A minibinder against a Sphingomonadaceae putative endonuclease

A tryptophan on a helix of the target, a putative endonuclease from Sphingomonadaceae, marks the site where this 73-residue minibinder sits. A second tryptophan lies in the adjoining loop, among mostly polar neighbours. All structures and binding changes here are computed, not measured.

Target sequence: MNDERQPCVYILASGYNGTLYVGVTSSLVRRVWQHRTGAVPGFTSRYKVKRLVHFELFGDMGRAIAREKQIKNWRRQWKINLIETGNPDWADLASGLGLQSLDPGPKHDGS

Starting binder: MSRAEQERALKRLVKRAKKNPKMARAFFEDFANGGKKKTKSPDDVAAGAMLPQYMAKVGGSTEALLQLVLSMQ

A model of the two together, with the target as the first chain:
Amino acid sequence: MNDERQPCVYILASGYNGTLYVGVTSSLVRRVWQHRTGAVPGFTSRYKVKRLVHFELFGDMGRAIAREKQIKNWRRQWKINLIETGNPDWADLASGLGLQSLDPGPKHDGS
Amino acid sequence: MSRAEQERALKRLVKRAKKNPKMARAFFEDFANGGKKKTKSPDDVAAGAMLPQYMAKVGGSTEALLQLVLSMQ
């Protein structure tokens, strides 16, 4: 049922406290999959900004687009505050959408 | 900025909003538009740390944010 329209605003991150990307879509699962596989050329594929850290659902695309523009204009710290209220560990939320989580098995052994 | 400091600043913002809703509305409109005002008080900065979560709850509506804040203690 990937034809269902669900206006969403979403935030991707490259990792904990990483580079952020704010987007809007009518199909969150497909859009996140596209970002992960590199099917969306540009910023997120170049900087590996693929972790879904926040999303908001709307009843129509007009409100979703307005919200996306609002968040895009925010300072980085306000975007971080928004993310951390519901997702303090910056966990990959895509597993709750049925996509394979980036968390099961990634190594961040750079310490 | 500790969570406790942010919560105290939010309480002061709520008191100010109840005293002067027109100024509070202008503050929330600036916040929604990215916080373009150059100078903000330390209280406004600290309270602003709490506002993104409330803005999300009201779907980005400045008027709904004002009504939510006016309903707080």

In the starting complex, F31 on binder helix 2 rests against both target tryptophans, helical W78 and loop residue W74, and makes a backbone hydrogen bond to W74. On binder helix 3, P52 meets the same pair and target L82, Q53 lies against target T85, and M55 contacts target Q70 and W74. Backbone hydrogen bonds also join binder A49 to target N81 and binder G60 to target Q70.

P52E likely makes the design a looser binder than the start. The proline ring offers a compact nonpolar surface to target W74, W78 and L82, whereas the glutamate mutant has no reliably predicted binding position. A carboxylate probably pays too much to shed its water among these side chains. Proline stays.

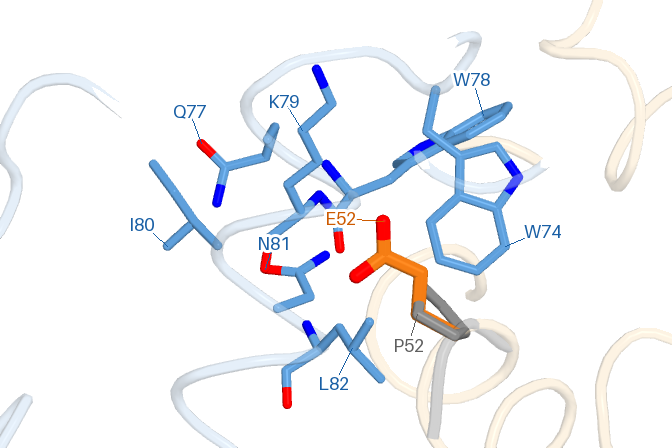
P52E laid onto the earlier pose near target W74, W78 and L82, with the old side chain gray, the new one orange and target residues blue. Only one of the repeated predictions is pictured each time, with dashes for its possible hydrogen bonds; the text goes by what most predictions agree on, which may be fewer bonds.

With G48M, predicted affinity improves greatly. Glycine at this helix 3 position only grazes target W78, while methionine lies against it. The flexible, sulfur-containing side chain plausibly covers more of the indole ring, and replacing glycine may also steady the helix. This mutant becomes the best design so far.

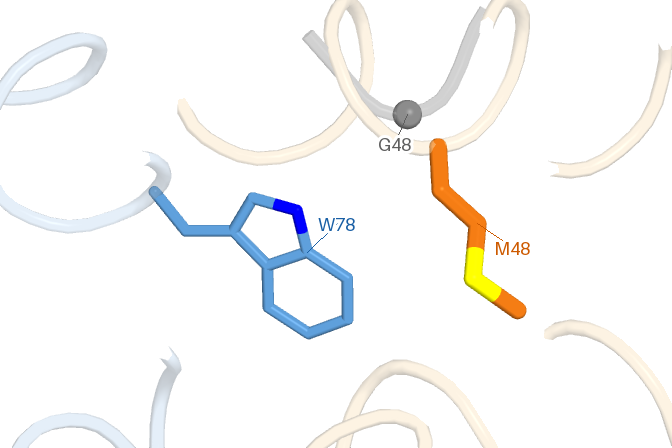
G48M beside target W78.

If that design acquires K36G, the complex is expected to be less stable. The lysine, in a binder loop, brushes target N73, and the glycine makes similarly faint contact with target R75. Such marginal contacts do not explain the loss, and the mutation is dropped.

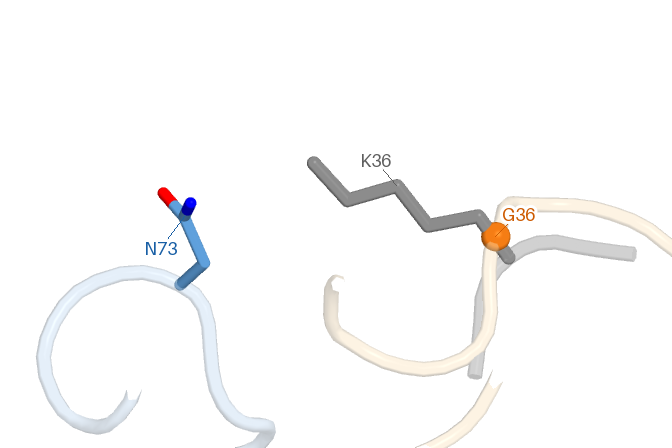
K36G beside target N73.

Set against the best design so far, the A56I mutant shows far inferior predicted binding. Alanine on helix 3 sits just within reach of target E56, R67 and L82. With isoleucine, the binder can no longer be placed with confidence. Light contact here may signal a narrow space, with room for a methyl group but not for a bulky, branched side chain. Alanine is kept.

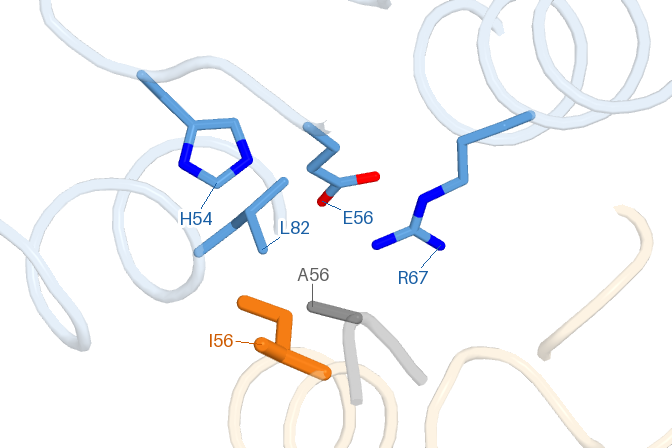
A56I among target H54, E56, R67 and L82.

In the calculations, K36A appears to compromise binding. The lysine's glancing contact with target N73 disappears, and alanine finds no lasting partner. Since alanine and glycine both fall short, the extra flexibility of glycine is unlikely to be the whole explanation at this position. The lysine side chain seems to contribute something of its own, and it stays.

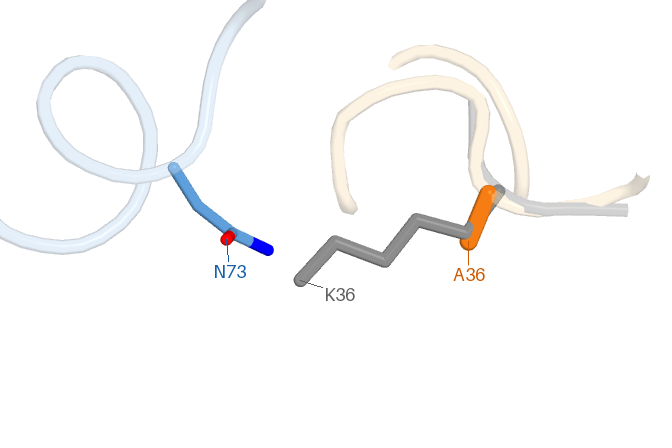
K36A beside target N73.

The modelled interaction suffers badly with M55E. Methionine on helix 3 lies against target Q70 and W74, but the mutant yields no dependable arrangement of the two proteins. Glutamate presumably puts a strongly hydrated charge where the tryptophan favors nonpolar cover. The mutation is set aside.

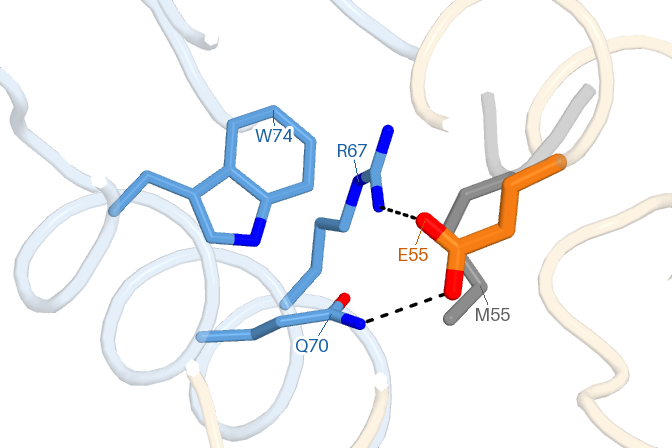
M55E near target R67, Q70 and W74.

M48W is predicted to give a much looser binder than the best design so far. The methionine contact with target W78 gives way to an uncertain complex. Two tryptophans can stack, but a large, rigid ring needs the right space and angle. Methionine, which is retained, seems to supply both the reach that glycine lacks and the pliability that tryptophan lacks.

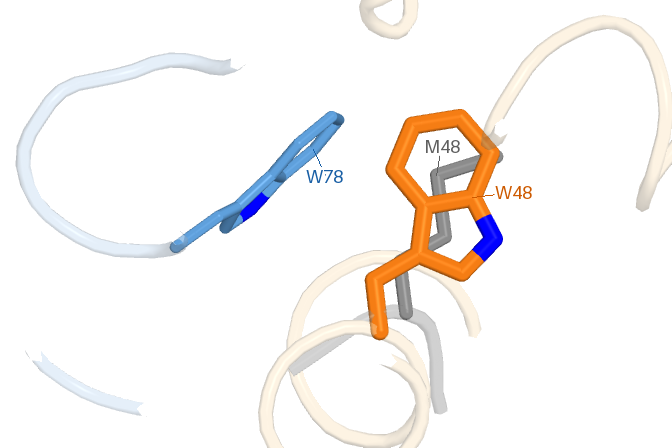
M48W beside target W78.

With M55Y, computed affinity worsens sharply. Methionine fits against target Q70 and W74, whereas the tyrosine mutant has no convincing docked position. Tyrosine is uncharged, so charge alone cannot account for the sensitivity of this position, and shape probably matters too. Methionine remains.

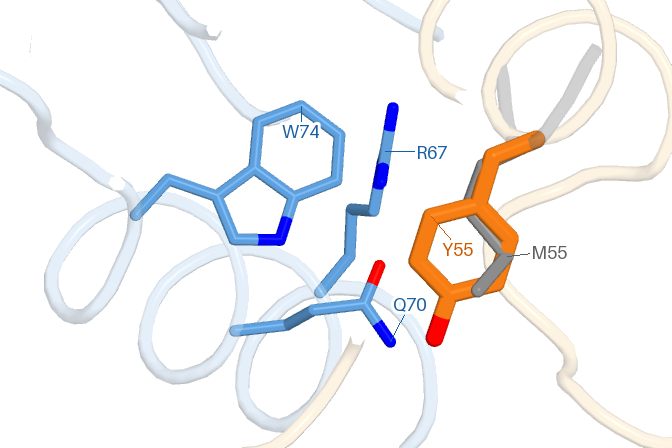
M55Y laid onto the earlier pose, near target R67, Q70 and W74.

Should the binder acquire K36E, the complex is expected to be much less stable. Like alanine, glutamate gives up the light touch on target N73 and forms no persistent contact, yet the penalty is larger. Removing this loop's positive charge hurts and reversing it hurts more, which suggests an electrostatic role, perhaps within the binder itself. The contacts do not establish the cause. Lysine is kept.

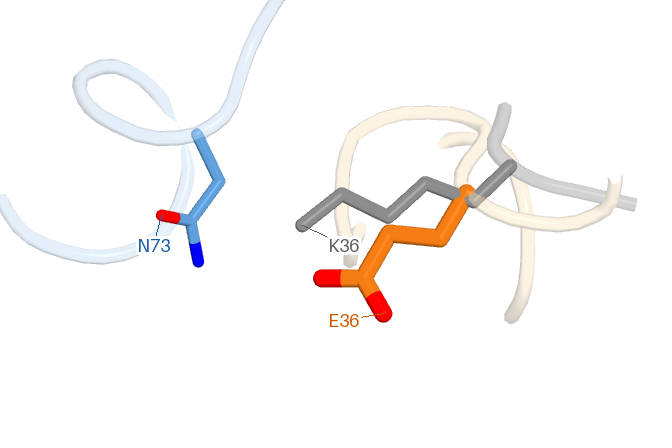
K36E beside target N73.

Compared with the best design so far, the V45E mutant shows superior predicted binding. Valine on helix 3 has no regular contact with the target, while glutamate forms a salt bridge with target R75. The gain probably comes from giving an idle position the length and charge to meet the arginine. V45E is carried forward, making G48M+V45E the best design so far.

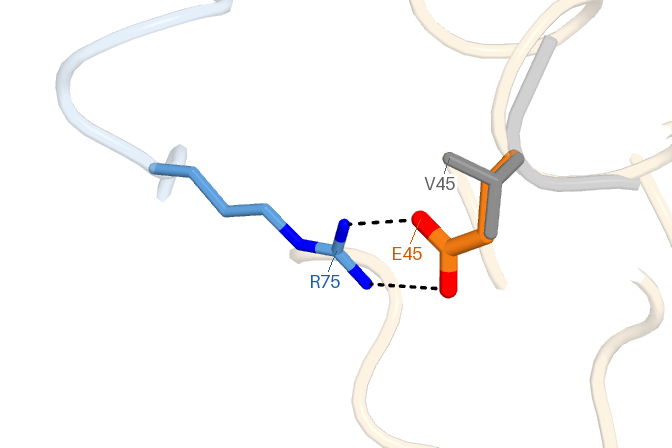
V45E beside target R75.

As modelled on this background, F31V appears to weaken binding. Phenylalanine on helix 2 spans target W74 and W78. Valine still lies against W78 and shows a backbone hydrogen bond to W74, but no longer packs against that second tryptophan. Elsewhere, binder P52 loses its contact with target L82, and binder M55 loses its contact with target Q70. The aromatic ring may therefore help to seat helix 3 as well as cover the tryptophans. Phenylalanine stays.

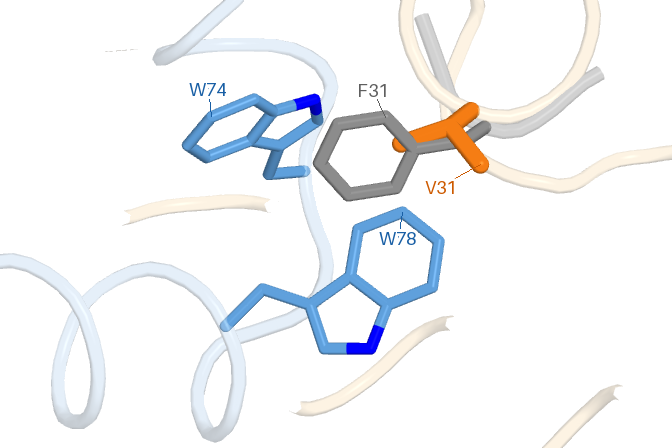
F31V beside target W74 and W78.

The predicted interaction suffers severely with M55F. Where methionine rests on target Q70 and W74, phenylalanine leaves the binder's placement unresolved. This argues against the hydroxyl group as the sole problem with tyrosine. A rigid ring seems a poor substitute for a slender chain here, even when it is hydrophobic, and the mutation is dropped.

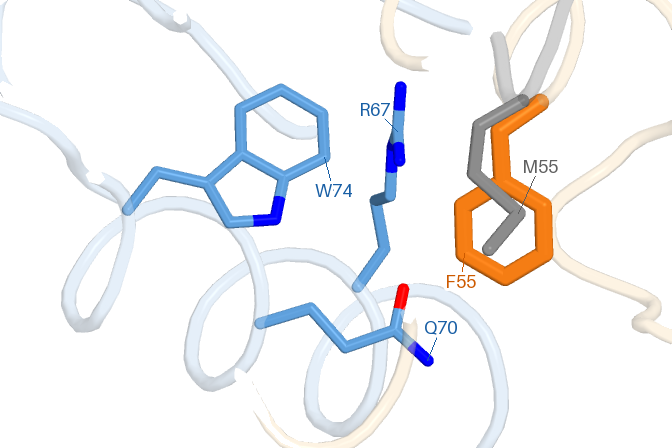
M55F near target R67, Q70 and W74.

M55E, now made in the presence of V45E, again likely gives a far looser binder. No trustworthy complex emerges to replace the one in which methionine meets target Q70 and W74. The glutamate available to pair with target R75 apparently cannot compensate, and G48M+V45E remains the best design so far.

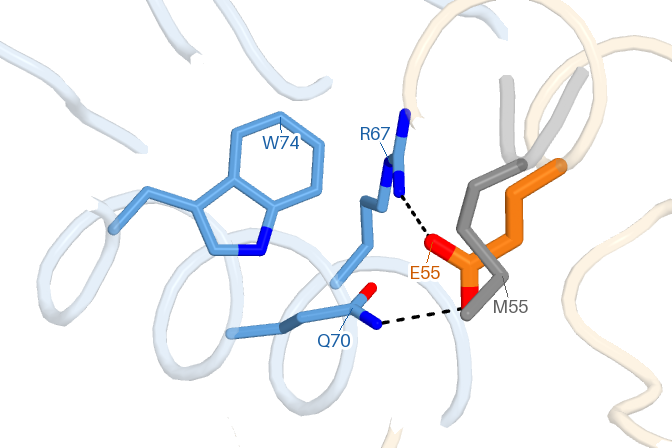
M55E in the G48M+V45E design, near target R67, Q70 and W74.

With A49M, predicted affinity improves. This helix 3 position keeps its backbone hydrogen bond to target N81, and the longer side chain now also lies against target Q77. Glutamine has a polar tip, but its methylene groups offer a surface for nonpolar packing, which may account for the gain. A49M joins the best design so far.

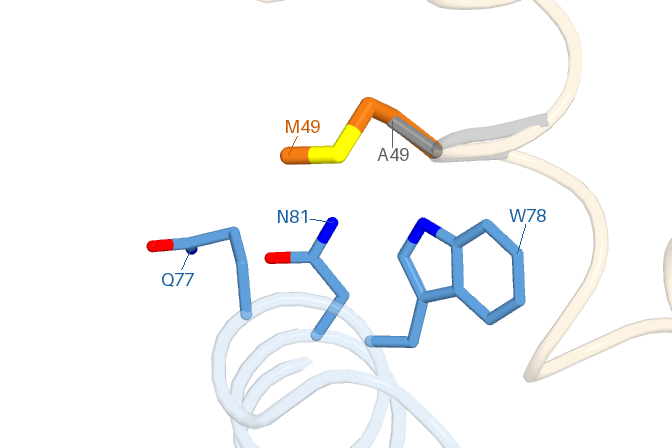
A49M near target Q77, W78 and N81.

If this design acquires G60E, the complex is expected to be far less stable. The glycine, in a binder loop, makes a backbone hydrogen bond to target Q70, while the mutant has no well-defined binding mode. Glycine permits close approach and unusual backbone angles, and either could be needed for that bond. The mutation is not kept.

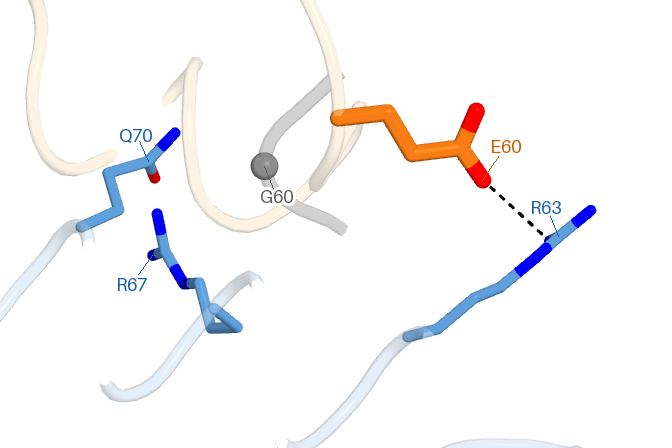
G60E near target R63, R67 and Q70.

Set against the best design so far, the G60L mutant is also far inferior in predicted binding. The complex becomes uncertain, and with it the hydrogen bond to target Q70. A charged and a nonpolar replacement both fare badly, which suggests that glycine's value lies in having no side chain. Glycine stays.

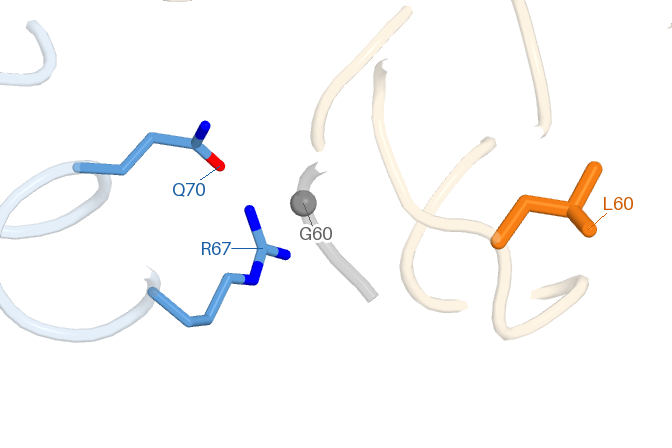
G60L laid onto the earlier pose, near target R67 and Q70.

The best design overall is V45E+G48M+A49M. Its interface is confidently modelled, and its predicted binding is far better than that of the start. Its structure also shows a backbone hydrogen bond from binder G35 to target R75, and places binder K40 near the same arginine, a potentially repulsive pairing that no mutant tests.

Final binder: MSRAEQERALKRLVKRAKKNPKMARAFFEDFANGGKKKTKSPDDEAAMMMLPQYMAKVGGSTEALLQLVLSMQ

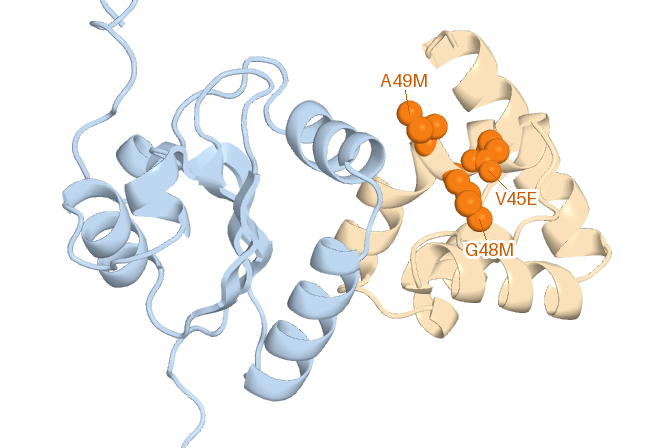
The whole final complex, with the target pale blue, the binder pale orange and the side chains introduced by V45E+G48M+A49M as orange spheres.

The predictions favor a binder that covers target W74 and W78 with closely fitted nonpolar side chains: phenylalanine at binder position 31, proline at 52, and flexible methionines at 48 and 55. Around this core, they favor glutamate at 45 to pair with target R75, and methionine at 49 to reach target Q77 while preserving the backbone bond to target N81. They also favor keeping the binder's small A56, its loop glycine G60 and its K36, although the lysine's role is unexplained. They disfavor negative charge at binder positions 36, 52 and 55, aromatic rings at 48 and 55, a smaller side chain at 31, and added bulk at 56 or 60.